# Fitting an antibody to a DUF1330 protein

The target, a DUF1330 domain-containing protein from Emcibacter, presents a largely helical site where methionine, isoleucine and proline lie among charged side chains. A binder must cover the nonpolar surface while leaving each charge either a partner or access to water.

Target sequence: MYVFPTDKQIEEFTARDPDLPMLMVNLVRFRENAFYPDGSRFTPCSGQTAFEERYAGPASQIAEAMGARLVIGEAVRQIFVGPEDEKWHRFYLLYYPETRIFLDLLVMPEFLDLSVHRTAGSLDARMIICDGPDVPNGLIKDFRP

Starting antibody Fv: VH: EVQLQESGPSLVKPSQTLSLTCSVTGDSITSISWSWIRKFPGNKLEYMGYIGSSGSTYYHPSLKSRISITRDTSKNQYYLQLNSVTTEDTATYYCASSGFSVWGAGTTVTVSS VL: DIVLTQSPATLSVTPGDSVSLSCRASQSVYGLLHWYQQKSHESPRLLIKYASTLESGIPSRFSGSGSGTDFTLSINSVETEDFGMYFCQQSRSSSLTFGGGTKLEIK

Computed backbone of the complex, before any changes:
Amino acid sequence: MYVFPTDKQIEEFTARDPDLPMLMVNLVRFRENAFYPDGSRFTPCSGQTAFEERYAGPASQIAEAMGARLVIGEAVRQIFVGPEDEKWHRFYLLYYPETRIFLDLLVMPEFLDLSVHRTAGSLDARMIICDGPDVPNGLIKDFRP
Amino acid sequence: EVQLQESGPSLVKPSQTLSLTCSVTGDSITSISWSWIRKFPGNKLEYMGYIGSSGSTYYHPSLKSRISITRDTSKNQYYLQLNSVTTEDTATYYCASSGFSVWGAGTTVTVSS
Amino acid sequence: DIVLTQSPATLSVTPGDSVSLSCRASQSVYGLLHWYQQKSHESPRLLIKYASTLESGIPSRFSGSGSGTDFTLSINSVETEDFGMYFCQQSRSSSLTFGGGTKLEIK
């Protein structure tokens, strides 16, 4: 189960040219019930509510104000090819016009305060970085998300 | 409902340490970041710093050598300590939640002999 | 530090007038610019966050616009309860800064 990057993954990312555009592929598997640290006073809720309403909603307001945008978000229906026990609930594709936006976001107190909800709602996650749109001509049939 | 209330002395002598308390009700002090802001005579607002959910702190560089923000999670309070005050530290001091959506009522502190 | 310059310093209007208040940043803050109202003897009140998002409970006659360095708070048909100080604030930098304020006063 993976929810946070390792120190090596962070180190590699911080070496990236901050002016490069970035697409981020997200897969999320929600907990059935959100799991908050001891001493938390947050109202009990589902993992999906914690992740999508308490974290992603407010986090997207900040990111959009910085110029990032949600390209597409969809419920995952089926893993057609993959391990049979692999399970995902949500897919998100995010676009950052500059990598700097995500770097700035990672150190903002208001964004960091939301991370407790992401952690409480997430059983498993993938965050996969791409350099930007690069669709081979042989695969394009005027696909627009 | 989240509420914040500042408390502490209204008068502090120059060169002394200003100590203020913010009492928080309606939320845990460890759930978000909490800030101190001050407003000088003449309506200038200055951000002073915050204490984060993990207990890590940020201080504005202009105050870094003199400021300390701490907390007591058992009392659900956080604190401002400003050392070596001068008359230029006379201001109304506010505590506020992350994103500044909720503010305390403010407490006026005069630095005078 | 990112300097926020508000203009005008004072704006005298009659209730019913529509007005615009300006905030200019010394460098881009993206859309991370927020507006507050402070009436006499009260704490600041958040009106608009992220340049254009109206806070819950704030009347719809308030609106915000802008990105980068130039931002505007608009009040469509000023009411008597709107008189007071208005501040902008940026949150791009951890060294958060406020503008010098615009006083909205009755003519």
């Amino acid at each position: 189960m993976y929810v946070f990057p390792t120190d090596k993954q962070i180190e590699e990312f911080t070496a990236r040219d901050p002016d490069l555009p970035m697409l981020m592929v997200n897969l999320v598997r929600f907990r059935e019930n959100a799991f908050y640290p001891d001493g938390s006073r947050f109202t009990p809720c589902s993992g999906q509510t914690a992740f999508e309403e308490r974290y992603a909603g407010p986090a997207s307001q900040i990111a959009e104000a910085m110029g990032a945008r949600l390209v597409i978000g969809e419920a995952v229906r089926q893993i057609f090819v993959g391990p049979e026990d692999e399970k995902w609930h949500r897919f998100y594709l995010l676009y950052y016009p500059e990598t700097r936006i995500f770097l700035d976001l990672l150190v903002m107190p208001e964004f960091l305060d939301l991370s407790v909800h992401r952690t409480a709602g997430s059983l498993d996650a993938r965050m996969i970085i791409c350099d930007g749109p690069d669709v081979p001509n042989g695969l394009i049939k005027d696909f627009r998300p | 409902e989240v509420q914040l209330q500042e408390s502490g002395p209204s008068l502090v002598k120059p060169s002394q340490t200003l100590s203020l308390t913010c009492s928080v009700t309606g939320d845990s002090i460890t759930s978000i970041s909490w800030s101190w802001i001050r407003k000088f005579p003449g309506n200038k607002l200055e951000y002073m710093g915050y204490i984060g959910s993990s207990g890590s702190t940020y201080y504005h560089p202009s105050l870094k050598s003199r400021i300390s923000i701490t907390r007591d999670t058992s009392k659900n309070q956080y604190y401002l300590q400003l050392n070596s005050v001068t008359t230029e530290d006379t201001a109304t001091y506010y505590c506020a939640s992350s994103g500044f959506s909720v503010w305390g009522a403010g407490t006026t502190v005069t630095v005078s002999s | 530090d990112i300097v926020l310059t508000q203009s005008p310093a004072t704006l005298s209007v009659t209730p019913g007038d529509s007005v615009s208040l300006s905030c200019r940043a010394s460098q881009s803050v993206y859309g991370l610019l927020h507006w507050y109202q402070q009436k006499s003897h009260e704490s600041p009140r958040l009106l608009i966050k992220y340049a254009s998002t109206l806070e819950s409970g704030i009347p719809s006659r308030f609106s915000g616009s802008g990105s980068g360095t130039d931002f505007t708070l608009s009040i469509n048909s000023v009411e008597t309860e709107d008189f007071g100080m208005y501040f902008c604030q940026q949150s791009r930098s951890s060294s958060l800064t406020f503008g010098g304020g615009t006083k909205l006063e009755i003519k």

All structures and outcomes here are computed, and none is measured. Numbering runs sequentially along each chain rather than following an antibody scheme. Binder residues are marked heavy or light.

At the start, heavy Ser33 and Ser98 hydrogen-bond to target Asp113. Light Tyr30 and Leu32 cover target Met66, and light Arg92 forms a salt bridge with target Asp104.

## 1. Heavy Ser98 to Asn, light Tyr50 to Asp

These edits likely make a far looser binder than the starting design. Previously, heavy Ser98 bonded to target Asp113, while light Tyr50 lay against target Gln61, Ile62 and Ala65 and bonded to Glu110. The variant cannot be placed reliably, so its contacts are unknown. Replacing a ring with a negative charge near a glutamate may hurt, but neither edit is tested alone.

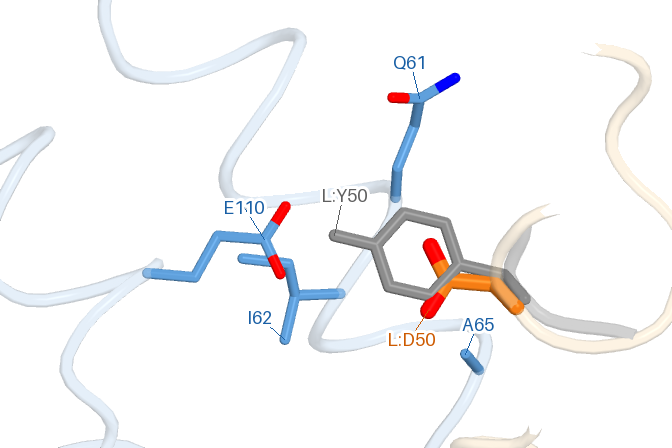
Light Tyr50 to Asp, laid onto the earlier pose, with the old side chain gray, the new orange, and target Gln61, Ile62, Ala65 and Glu110 blue. Here and below, any dashes link polar atoms that lie close in one sampled model; the discussion ignores those that don't recur across predictions.

## 2. Heavy Ser33 to Gly, light Tyr30 to Phe

The predicted effect is sharply reduced binding, so the starting design remains the current lead. Each edit deletes a hydroxyl that bonded to a target carboxylate: Asp113 for heavy Ser33, Asp104 for light Tyr30. Either loss could matter, though again no dependable model of the complex emerges.

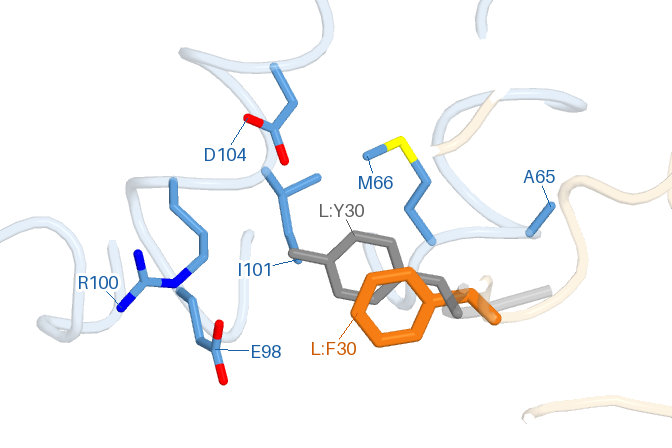
Light Tyr30 to Phe, with target Met66, Ile101 and Asp104.

## 3. Heavy Ser98 to Val

This variant is predicted to bind more tightly and becomes the current lead. In CDR-H3, serine's hydrogen bond to target Asp113 gives way to valine packing against target Pro109 and Glu110. Light Tyr50 also loses its bond to that glutamate. Covering the proline ring and the glutamate's carbon stem appears to be worth more than those polar contacts.

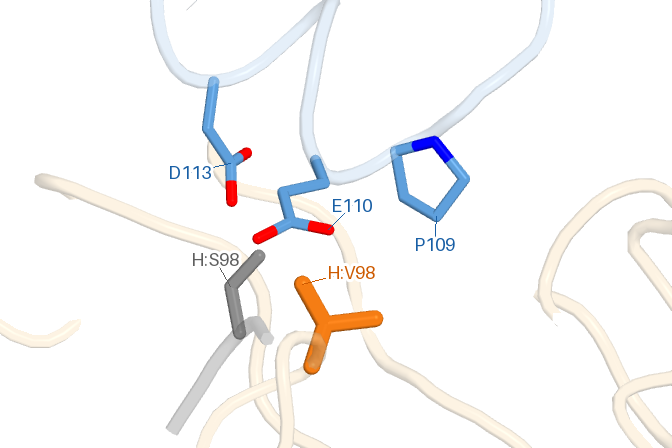
Heavy Ser98 to Val, with target Pro109, Glu110 and Asp113.

## 4. Heavy Ser101 to Asp, light Ser94 to Leu

The prediction here is a gain in affinity, and both edits are carried forward. Heavy position 101 has no lasting target contact before or after. Light position 94, in CDR-L3, previously had none and now grazes target Val107 and Pro109, while light Tyr30 loses its bond to target Asp104. Extra nonpolar cover may help, but such light contact hardly explains the gain.

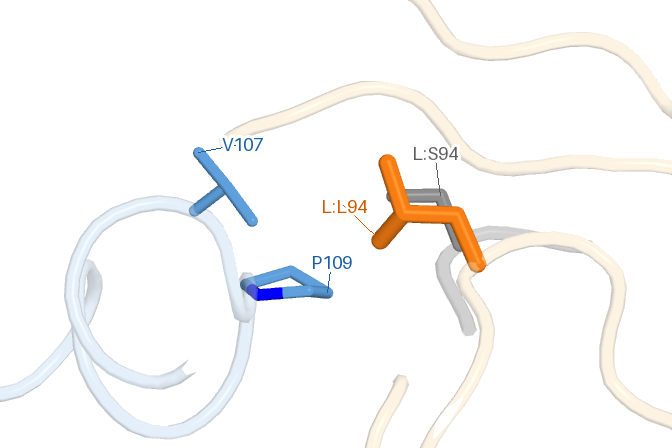
Light Ser94 to Leu, with target Val107 and Pro109.

## 5. Heavy Ser33 to Leu

All told, this variant is modelled to bind far more weakly than the current lead and is dropped. Leucine rests against target Pro109 and Asp113 and keeps the backbone hydrogen bond to the latter, but the side-chain bond disappears. Heavy Ser53 also loses its bond to that aspartate, and heavy Val98 its contact with target Glu110.

A new salt bridge from heavy Asp27 to target Arg41 and the restored light Tyr30 bond do not compensate. The likely problem is a carboxylate crowded by hydrocarbon and deprived of donors.

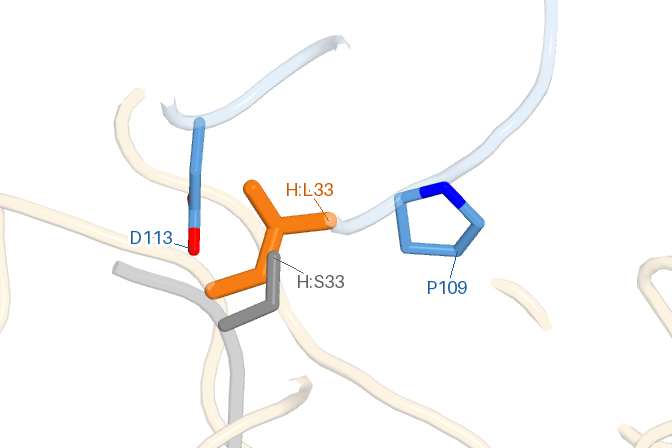
Heavy Ser33 to Leu, with target Pro109 and Asp113.

## 6. Heavy Ser54 to Asp, heavy Phe100 to Leu

Given these edits, binding is expected to improve, and both join the current lead. Neither position, in CDR-H2 and CDR-H3 respectively, touches the target consistently before or after. Light Tyr30 regains its bond to target Asp104. An indirect effect on loop shape is possible, but the contacts leave the cause open.

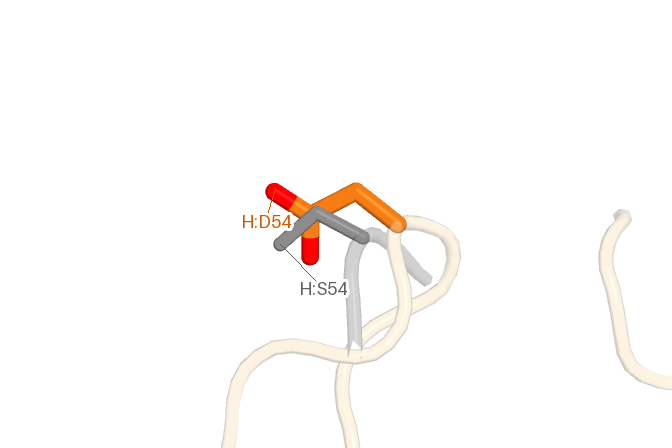
Heavy Ser54 to Asp, with no target residue near enough to draw.

## 7. Heavy Ile32 to Tyr, heavy Val98 to Tyr

This pair is predicted to make a much looser binder than the current lead and is discarded. Heavy Ile32 packed against target Asp113, which its replacement only brushes. Heavy Tyr98 still meets target Pro109 and Glu110, and light Tyr50 recovers its bond to Glu110. The rings may be too bulky, although this round cannot say which is responsible.

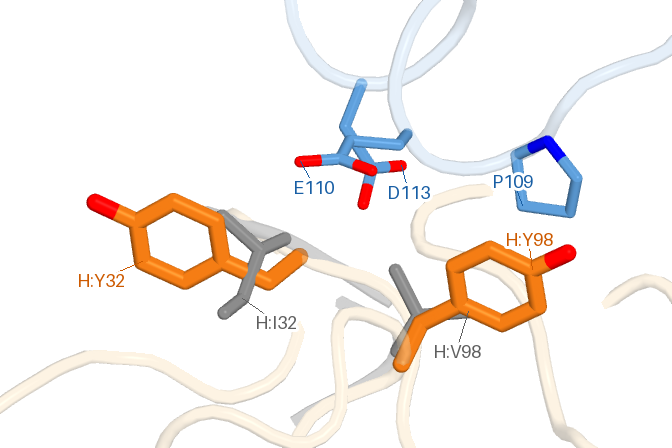
Heavy Val98 to Tyr and Ile32 to Tyr, with target Pro109, Glu110 and Asp113.

## 8. Light Tyr30 to Pro

The computed effect is greatly reduced binding, and the current lead stands. This CDR-L1 tyrosine covered target Met66 and Ile101 and bonded to Asp104, whereas proline retains only the methionine contact. Light Arg92 no longer sits close to the like charge of target Arg100, but any relief is insufficient. Proline probably lacks the necessary reach and may also distort the loop.

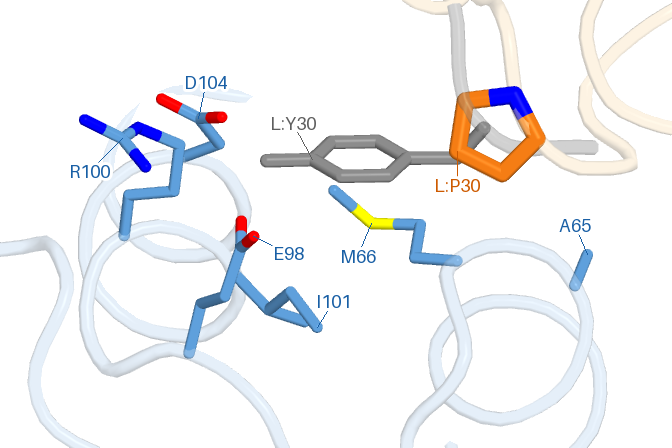
Light Tyr30 to Pro, with target Met66, Arg100, Ile101 and Asp104.

## 9. Heavy Val98 to Ser

This reversion is predicted to bind far less tightly than the current lead, so valine stays. Serine bonds to target Asp113 again, as does light Tyr50 to target Glu110, but valine's packing against target Pro109 and Glu110 is gone. This agrees with round 3. An interface hydrogen bond replaces one with water, so it can yield less than burying nonpolar surface.

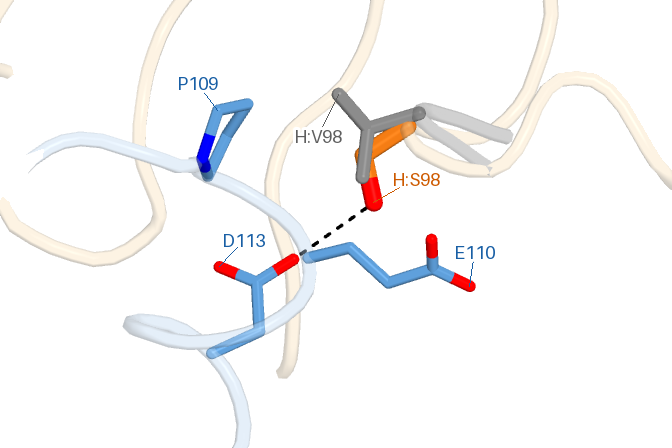
Heavy Val98 to Ser, with target Pro109, Glu110 and Asp113.

## 10. Heavy Ile32 to Arg, heavy Ser53 to Ala

The prediction is no real difference in affinity, and the current lead is kept. Arginine lies against target Asp113 as isoleucine did, without forming a salt bridge. Alanine gives up serine's hydrogen bond to the same residue and only skims it. That bond seems dispensable, unless the edits offset each other.

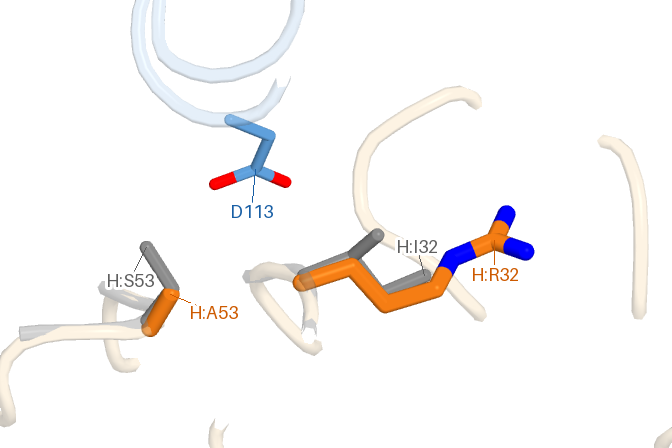
Heavy Ile32 to Arg and Ser53 to Ala, with target Asp113.

## 11. Light Tyr50 to Arg, light Leu94 to Ile

Overall, this variant is modelled to bind much like the current lead and is not adopted. In CDR-L2, arginine loses tyrosine's contact with target Ile62, keeps those with Gln61 and Ala65, and adds a hydrogen bond to Gln61. Its long carbon stem may partly stand in for the ring. Isoleucine grazes target Val107 but, unlike leucine, misses Pro109.

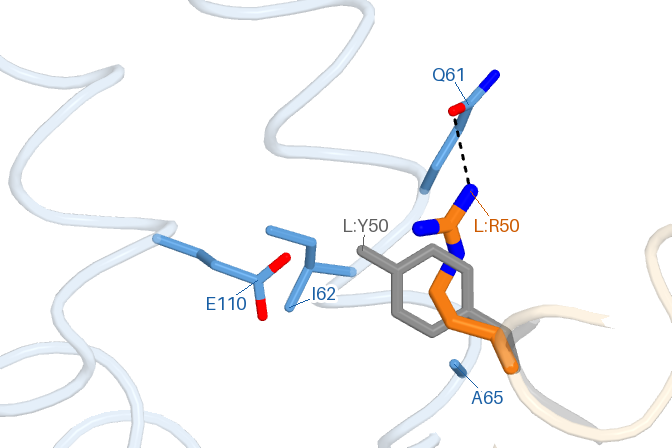
Light Tyr50 to Arg, with target Gln61, Ile62, Ala65 and Glu110.

## 12. Heavy Ser28 to Gln, light Gly31 to Ile

With these edits, expected binding is greatly diminished, and the current lead is unchanged. Glutamine scarcely reaches target Arg41, where serine packed. Isoleucine preserves glycine's backbone-to-backbone bond with target Ala65 and adds side-chain contact there. However, heavy Val98 loses contact with target Glu110, and light Tyr30 its bond to target Asp104. Bulk at such a close approach may shift the binder, though the glutamine could also contribute.

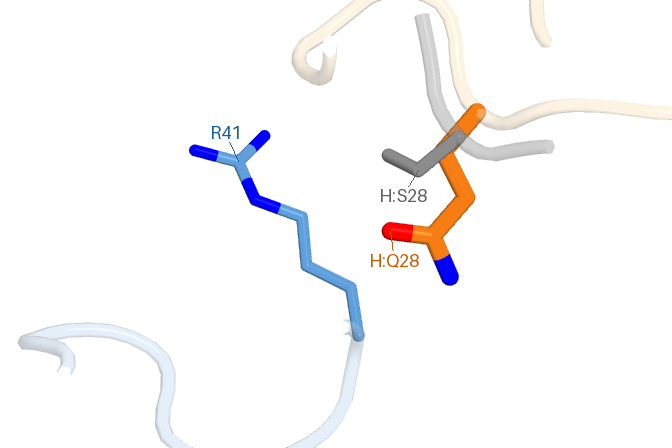
Heavy Ser28 to Gln, with target Arg41.

## 13. Heavy Ser31 to Asp

This edit is predicted to leave the binder neither tighter nor looser than the current lead, and it is not kept. In CDR-H1, aspartate retains serine's contact with target Phe42, adds Ser40 and bonds to the backbone of Arg41. The cost of stripping water from a charged group may cancel these additions.

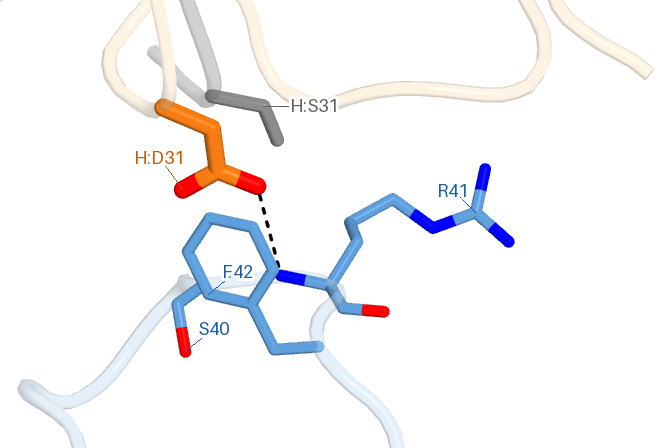
Heavy Ser31 to Asp, with target Ser40, Arg41 and Phe42.

## 14. Heavy Ser33 to Thr, heavy Tyr50 to His

Computed binding is comparable to that of the current lead, which is retained. Threonine preserves serine's backbone and side-chain bonds to target Asp113 and adds packing against Pro109. Histidine meets that proline as tyrosine did, while heavy Ser53 loses its bond to the aspartate. Alongside rounds 2 and 5, this suggests that heavy position 33 needs a small side chain with a hydroxyl.

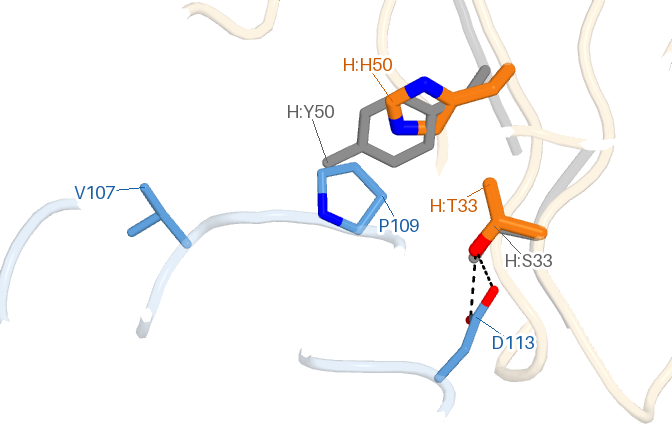
Heavy Ser33 to Thr and Tyr50 to His, with target Val107, Pro109 and Asp113.

## What this target wants

The best design is the lead from round 6, predicted to bind far better than the start. It carries heavy Ser54 to Asp, Ser98 to Val, Phe100 to Leu and Ser101 to Asp, plus light Ser94 to Leu.

Final sequence: VH: EVQLQESGPSLVKPSQTLSLTCSVTGDSITSISWSWIRKFPGNKLEYMGYIGSDGSTYYHPSLKSRISITRDTSKNQYYLQLNSVTTEDTATYYCASVGLDVWGAGTTVTVSS VL: DIVLTQSPATLSVTPGDSVSLSCRASQSVYGLLHWYQQKSHESPRLLIKYASTLESGIPSRFSGSGSGTDFTLSINSVETEDFGMYFCQQSRSLSLTFGGGTKLEIK

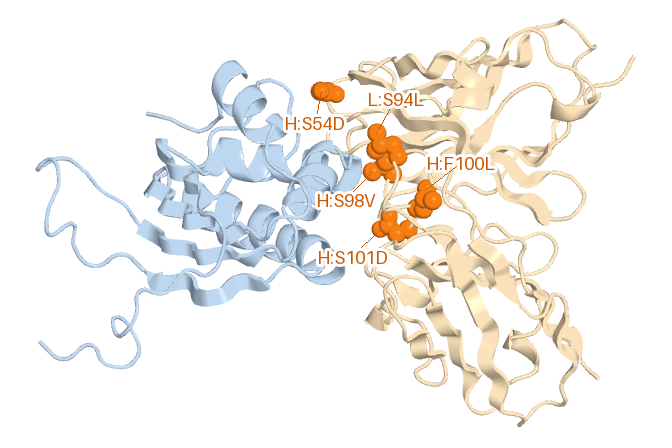
The final complex, with the target pale blue, the binder pale orange and the changed side chains as orange spheres.

On the heavy chain, the predictions favor a compact nonpolar valine at position 98, against target Pro109 and Glu110, and serine or threonine at position 33, bonding to target Asp113. Valine is the only retained edit tested alone, as the others arrive in pairs and make little or no contact.

On the light chain, they favor tyrosine at position 30, spanning target Met66 and Ile101. Light Gly31 and Leu32 sit alongside, and light position 50 appears to accept tyrosine or arginine. Salt bridges join light Lys49 to target Glu110 and light Arg92 to target Asp104, though neither binder residue is tested.

The predictions argue against leucine at heavy 33, serine at heavy 98 and proline at light 30. Paired edits also cast doubt on tyrosine at heavy 32 or 98, aspartate at light 50 and bulk at light 31. Added contacts alone do not ensure a predicted gain: the favored designs cover nonpolar surface while keeping donors around target Asp113.